A glutamate in a loop of the target, a bacterial DUF4242 domain-containing protein, offers a binder both a negative charge and a stretch of carbon chain to rest against. Our starting point is a helical minibinder of 72 residues that lies across it.

Target sequence: MPRYVVERDLPDAGKLSSSDLQGISQKSCDVLEQLGPKVQWVESYVTDDKVYCVYISPDETLIRKHAELGEFPVTSIKEVKTIIDPTTAE

Starting binder: SFERRFEAAFDEVTDTGSMSPLEDFFDSLAKEGIDAGLLRGEAIMAASAKPSPEARKKRKKRFLKMLKALAQ

Predicted complex (target, then binder):
């Protein structure tokens, strides 16, 4: 099943408290419950002014629906074509 | 009222991209003894998503319902 990286512009995202991130995470989980098991949230990376979210989904449409229902910003959505790590060098 | 303060703060975050207006609003609620801390991150995200005027109106209404319930 395809993997996607979602880029979200959020100025000062790195200043969000753990309580803020808890509330955001709960909202994401609640929306995922509504969408069903086809969309899976893997993890998100919060940087100074952006959030990069990783999902497993059959297509981009469900990821956009998740953002609509969760009221999350979307700057771009990119399908992962391949994953590399140190073992790829072998 | 905190309703007008919330709406103004939400609009300012959307218009400027700075989360500070909503941070200040939720800090003021905490000083008034209203614990809405778990809604703060959601509200900041929703305002920062650059919602259309129609979506912005609906989002503010939804958050106000939750905030009013927490204030009682």
């Amino acid at each position: 099943m395809p993997r996607y990286v979602v880029e979200r512009d959020l100025p000062d995202a790195g200043k969000l408290s753990s309580s803020d991130l808890q509330g955001i995470s709960q909202k994401s989980c609640d929306v995922l419950e509504q969408l069903g098991p086809k969309v899976q949230w893997v993890e998100s990376y919060v940087t100074d002014d952006k959030v990069y979210c990783v999902y497993i989904s059959p297509d981009e449409t469900l990821i956009r629906k998740h953002a609509e229902l969760g009221e999350f910003p979307v700057t771009s959505i990119k399908e992962v074509k391949t994953i590399i790590d140190p073992t790829t060098a072998e | 009222s905190f309703e007008r303060r919330f709406e103004a703060a939400f609009d300012e975050v959307t218009d400027t991209g700075s989360m500070s207006p909503l941070e200040d609003f939720f800090d003021s609620l905490a000083k008034e003894g209203i614990d809405a801390g778990l809604l703060r991150g959601e509200a900041i995200m929703a305002a920062s998503a650059k919602p259309s005027p129609e979506a912005r109106k609906k989002r503010k209404k939804r958050f106000l319902k939750m905030l009013k319930a927490l204030a009682q």

All structures and binding effects here are computed estimates that only experiments could confirm.

That glutamate is target E71, and it forms salt bridges with binder R59 and R62 on helix 4. From helix 3, binder M45 settles among target L10, I24, F72 and P73, while binder R40 pairs with target D20. Helix 2 contributes M19, against target D12 and L16. Each candidate is compared with the baseline, the best design so far, and every change is made in the binder.

Within the binder, the A49E change decreases predicted affinity for the target. A49, on helix 3, rests against target P73, whereas the glutamate version cannot be placed reliably. A larger, charged side chain may fit poorly beside the proline ring and the acidic target E71.

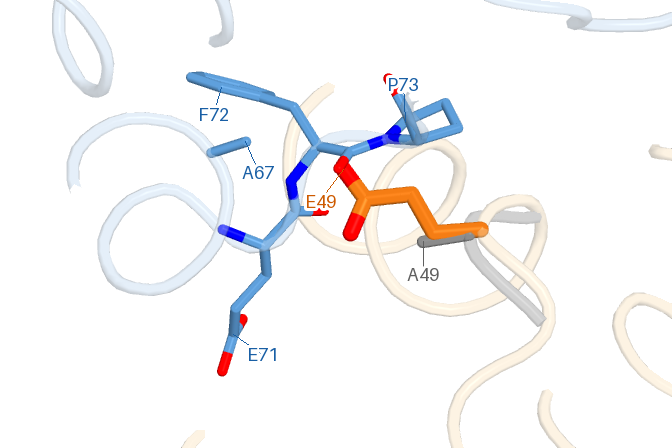
A49E overlaid on the baseline pose near target E71, F72 and P73, with the old side chain gray, the new one orange and target residues blue. These views use one predicted model apiece and draw its polar contacts as dashes; the text goes by what most predictions agree on, which may be fewer bonds.

L38F leaves the design an equally good binder, by prediction. The helix 3 leucine lies against target Q22, while phenylalanine only grazes target G23. That particular leucine contact seems to matter little, and the baseline stands.

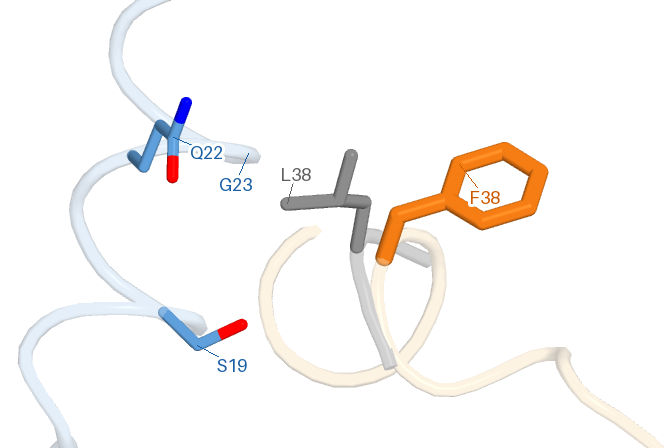
L38F with target S19, Q22 and G23.

Checked in silico, L38Q/R40Q/M45N looks like a downgrade. No dependable pose emerges. These helix 3 changes remove the leucine at target Q22, the charge facing target D20, and the methionine among the target's nonpolar side chains. Asparagine seems a poor match for that oily patch, but we cannot apportion the blame.

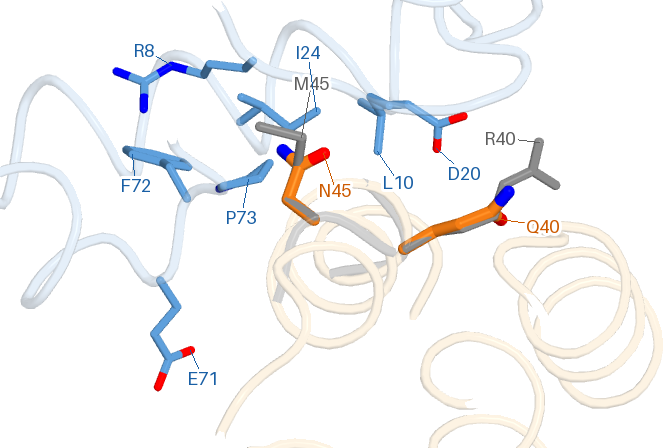
M45N and R40Q overlaid on the baseline pose near target L10, D20, I24, F72 and P73.

The R59H form is predicted to grip the target less tightly. Arginine lies along target E71 and pairs with its charge. Histidine is shorter and mostly neutral, so it probably cannot do the same, and the binder's placement becomes uncertain.

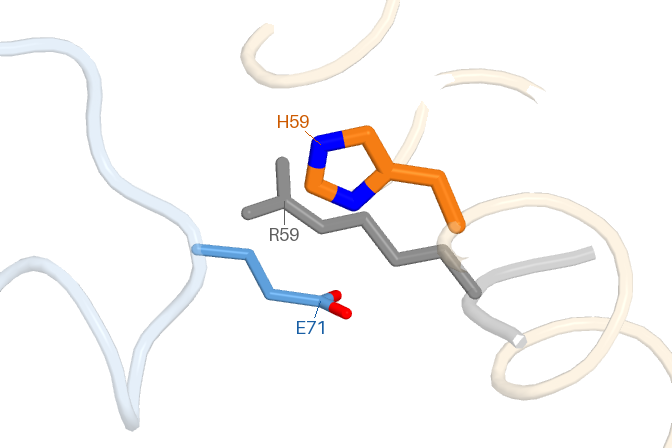
R59H with target E71.

The R59D change lowers the binder's computed affinity. Again the pose is uncertain. Aspartate gives up the salt bridge and would face target E71 with a like charge. Both results suggest that this position benefits from reach and positive charge.

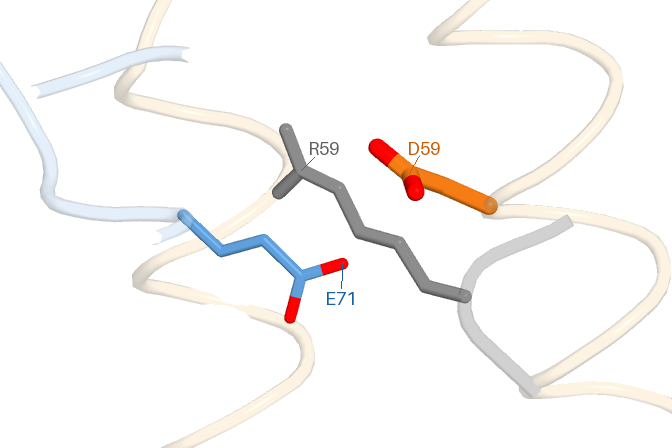
R59D with target E71.

E42W leaves us with a much stronger predicted binder. The helix 3 glutamate lies against target K27 without a steady salt bridge. Tryptophan keeps that contact and adds a hydrogen bond to the backbone of target G70. Its broad ring probably covers the lysine's carbon chain better, while its NH serves as a donor. This becomes the baseline.

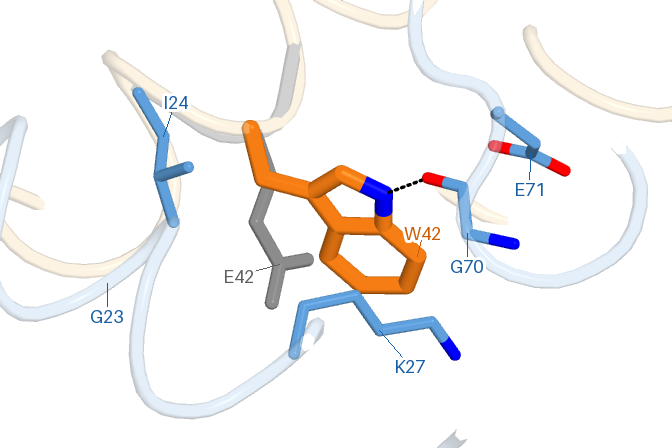
E42W with target G23, I24, K27 and G70.

In silico, M19A looks like a major downgrade. In the baseline, this helix 2 methionine touches target L10, D12 and L16. With alanine there is no trustworthy pose, plausibly because a methyl group cannot span that surface.

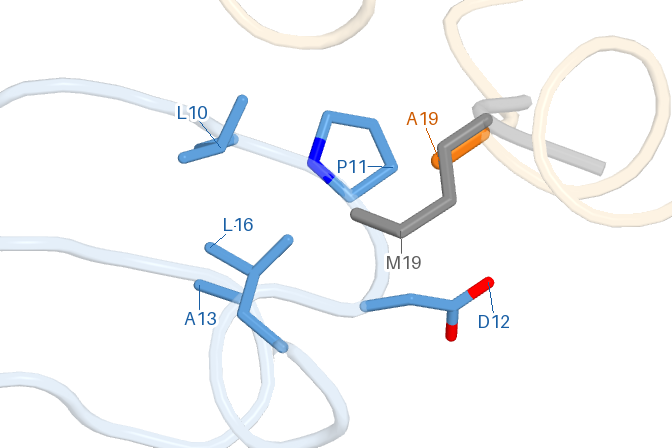
M19A with target L10, D12 and L16.

The F63Y form is expected to hold the target far less tightly. F63, on helix 4, only brushes target E71, and the tyrosine version finds no reliable placement. The contacts do not explain why one added hydroxyl costs so much.

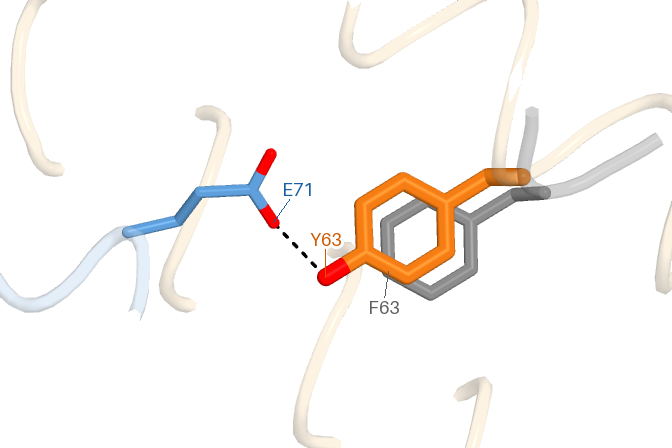
F63Y with target E71.

Together, the changes E23L/A55V/F63Y increase predicted affinity. L23, on helix 2, reaches target K15, where the glutamate made no steady contact. Position 55, on helix 4, has no steady contact before or after. Y63 now hydrogen-bonds to target E71.

The neighbours adjust too. Binder M19 gains target A13, binder S20 hydrogen-bonds to target D12, and binder W42 moves its backbone partner from target G70 to G23. Binder L38 leaves target Q22, and the backbone of binder G41 loses a hydrogen bond to target D20. Since F63Y alone fared badly, its effect appears to depend on context. No single change earns the credit, and all three enter the baseline.

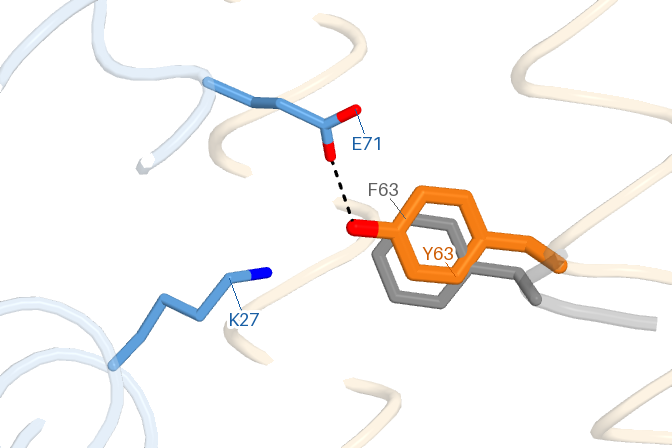
F63Y with target K27 and E71.

L38P makes for a stronger binder in the model. Leucine by now only skims target G23 and Q26, and proline only skims G23, but binder W42 gains close contact with that glycine. Proline restricts the backbone and may help seat the tryptophan, an indirect effect that we can only infer. P38 joins the baseline.

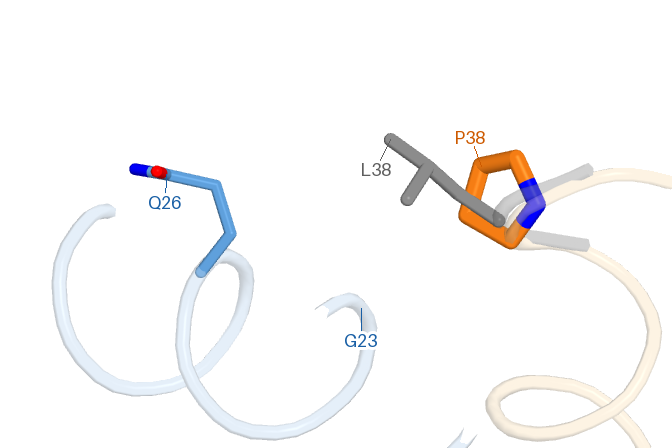
L38P with target G23 and Q26.

Tested computationally, W42Y comes out as a downgrade. Tyrosine still covers target G23 and K27, but the hydrogen bond to the G23 backbone disappears, and binder I44 loses touch with target L16. An aromatic ring alone is apparently no substitute for tryptophan's shape and donor position.

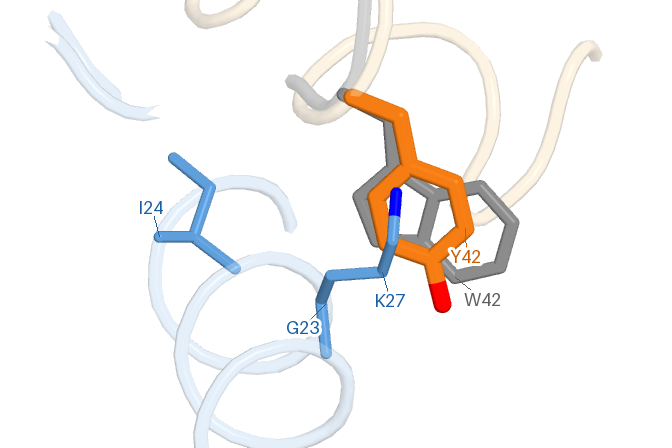
W42Y with target G23, I24 and K27.

The A46S form is predicted to grip about as tightly as the baseline. A46, on helix 3, sits against target E71, and their backbones share a hydrogen bond. Serine keeps this arrangement and adds a hydrogen bond to the same glutamate, which may merely repay the cost of shedding water. Alanine stays.

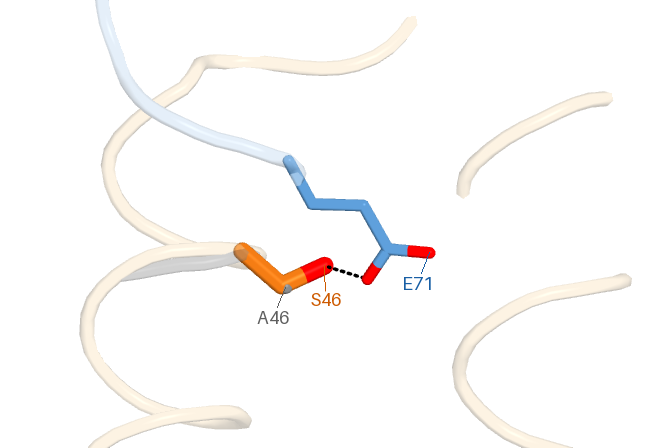
A46S with target E71.

The R5E/W42Q/R59K changes decrease the binder's modelled affinity. Position 5, on helix 1, has no steady target contact either way. Q42 preserves tryptophan's contacts with target G23 and K27, including the hydrogen bond, and K59 preserves the salt bridge to target E71. Binder Y63, however, loses a hydrogen bond that it makes to target K27 in the baseline. Smaller side chains may serve the same partners less well, though no one change is isolated.

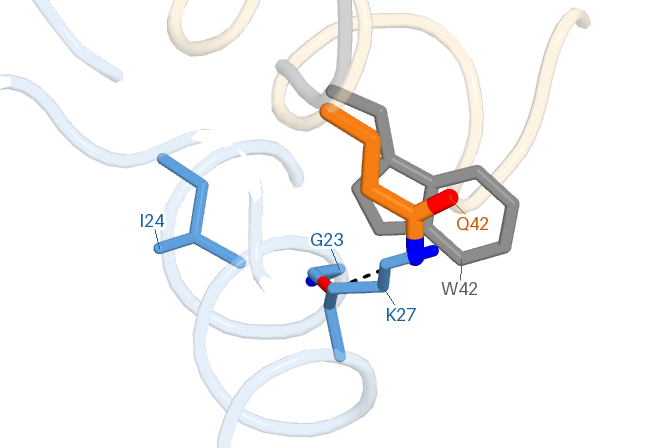
W42Q with target G23, I24 and K27.

M45H/A46Y/R59L leaves a far weaker predicted binder. Its placement is unresolved. Histidine brings polarity to the nonpolar patch around target F72, tyrosine adds bulk where the backbones meet, and leucine cannot form a salt bridge with target E71. Any of these could contribute.

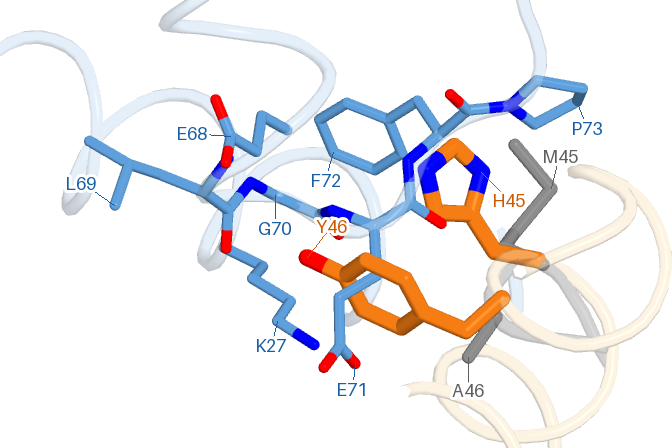
M45H and A46Y overlaid on the baseline pose near target K27, E71, F72 and P73.

Checked by computation, Y63R looks like a large downgrade. Tyrosine hydrogen-bonds to both target K27 and E71, whereas arginine forms a salt bridge with E71 alone. Binder W42 shifts from target G23 back to G70, and binder M19 loses target L16. A neutral hydroxyl can link opposite charges, while arginine may repel the lysine and unsettle the pose.

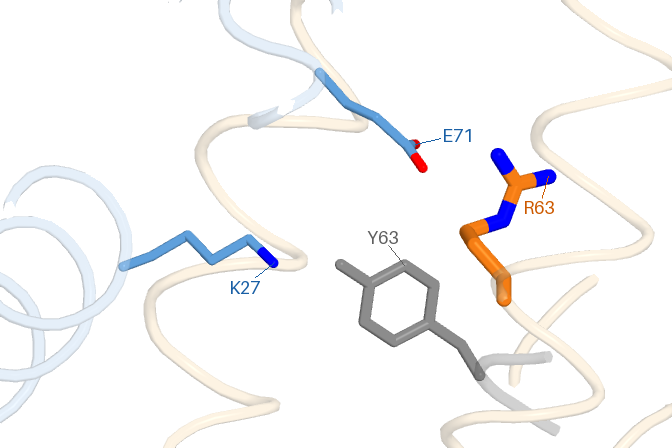
Y63R with target K27 and E71.

The M19D/A46V/R59I form has a much looser predicted grip. No pose is convincing. Aspartate would put a negative charge by target L10, L16 and the acidic D12, valine may crowd the backbone hydrogen bond to target E71, and isoleucine removes the salt bridge at 59. The effects cannot be separated, though they fit the earlier losses at 19 and 59.

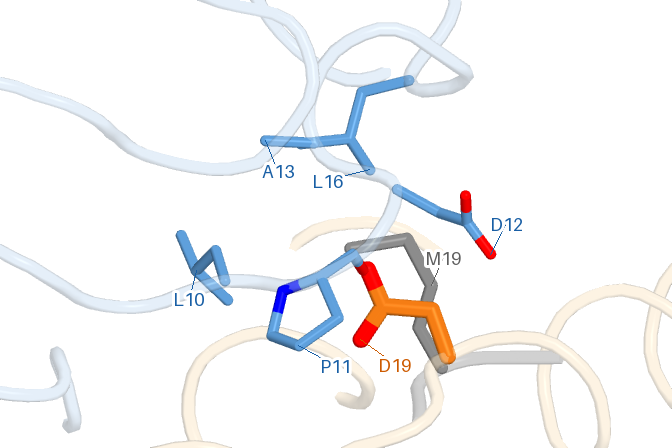
M19D overlaid on the baseline pose near target L10, D12 and L16.

Within the binder, I44L reduces expected affinity. Isoleucine, on helix 3, fits against target L16, while leucine only glances off L16 and D20. New hydrogen bonds to target D12, from binder S18 and the backbone of binder M19, do not compensate. The two side chains are isomers, so the branch position probably matters.

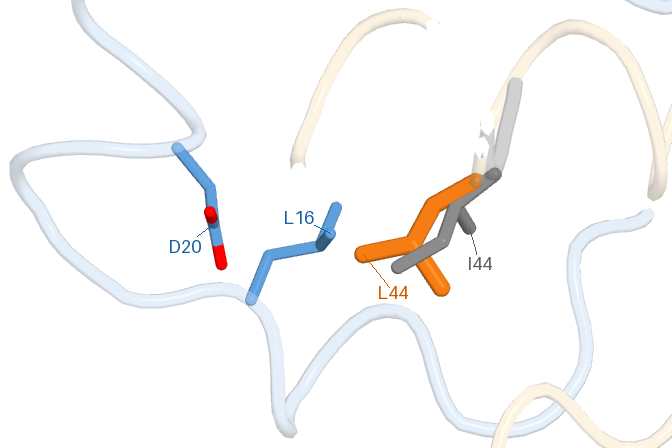
I44L with target L16 and D20.

A49M leaves the design a weaker binder, as modelled. Alanine touches just target P73, while methionine also reaches target E71 and F72. More contact need not mean a better fit. With both glutamate and methionine falling short, space here seems limited.

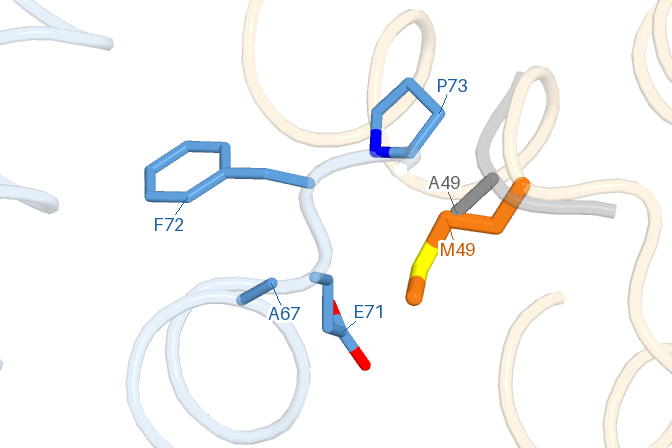
A49M with target E71, F72 and P73.

In silico, S20P/A49Q/R62A looks like a steep downgrade. P20, on helix 2, presses against target D12, which serine only grazed. Q49 spreads over target E71, F72 and P73 and hydrogen-bonds to the backbones of target A67 and F72. A62 gives up the salt bridge to target E71. That loss, bulk at 49 or a proline-distorted helix could each outweigh the added contacts.

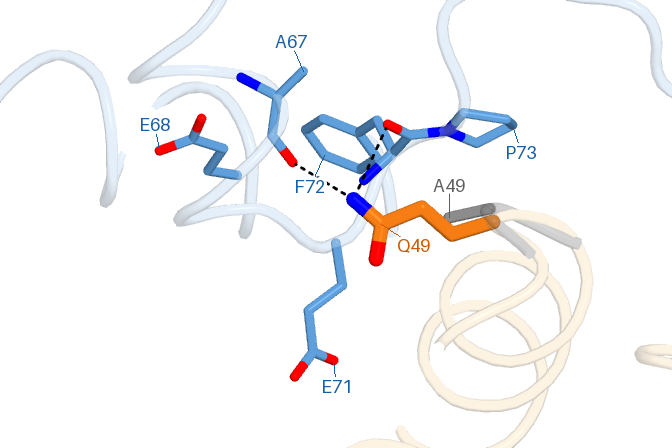
A49Q with target A67, E71, F72 and P73.

The best design overall carries E23L/L38P/E42W/A55V/F63Y. It is predicted to bind far better than the starting design, and its interface is modelled with confidence.

Final binder: SFERRFEAAFDEVTDTGSMSPLLDFFDSLAKEGIDAGPLRGWAIMAASAKPSPEVRKKRKKRYLKMLKALAQ

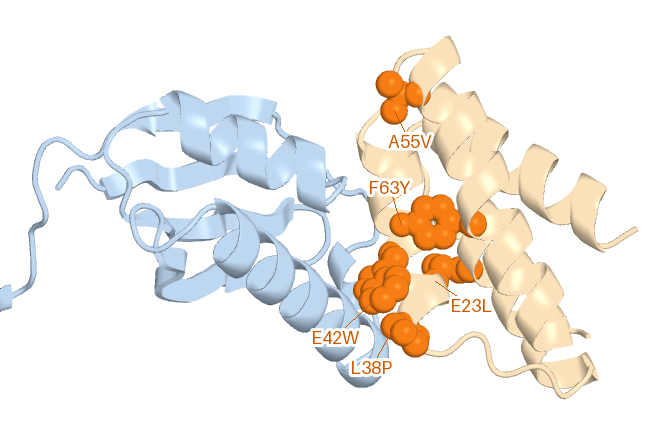
The final complex, with the target pale blue, the binder pale orange and side chains that differ from the start as orange spheres.

What does this target want? The predictions favor long, positive side chains at binder 59 and probably 62, facing target E71. They favor tryptophan at 42, covering target G23 and K27 and donating a backbone hydrogen bond, with proline nearby at 38. Tyrosine at 63 links target K27 and E71, but it is favored only in designs that also carry L23 and V55.

For the target's nonpolar surface, they favor binder M19 against L10 and L16, and binder I44 against L16. Binder M45, among target L10, I24, F72 and P73, and binder R40, paired with target D20, persist throughout, though both were changed only in combinations. Positions 46 and 49 do best small, with alanine or serine at 46 and alanine at 49.

The predictions argue against trimming M19, enlarging A49, removing the positive charge at 59 or adding one at 63. They also warn against judging a change by its new hydrogen bonds alone, since these can come at the cost of fit elsewhere.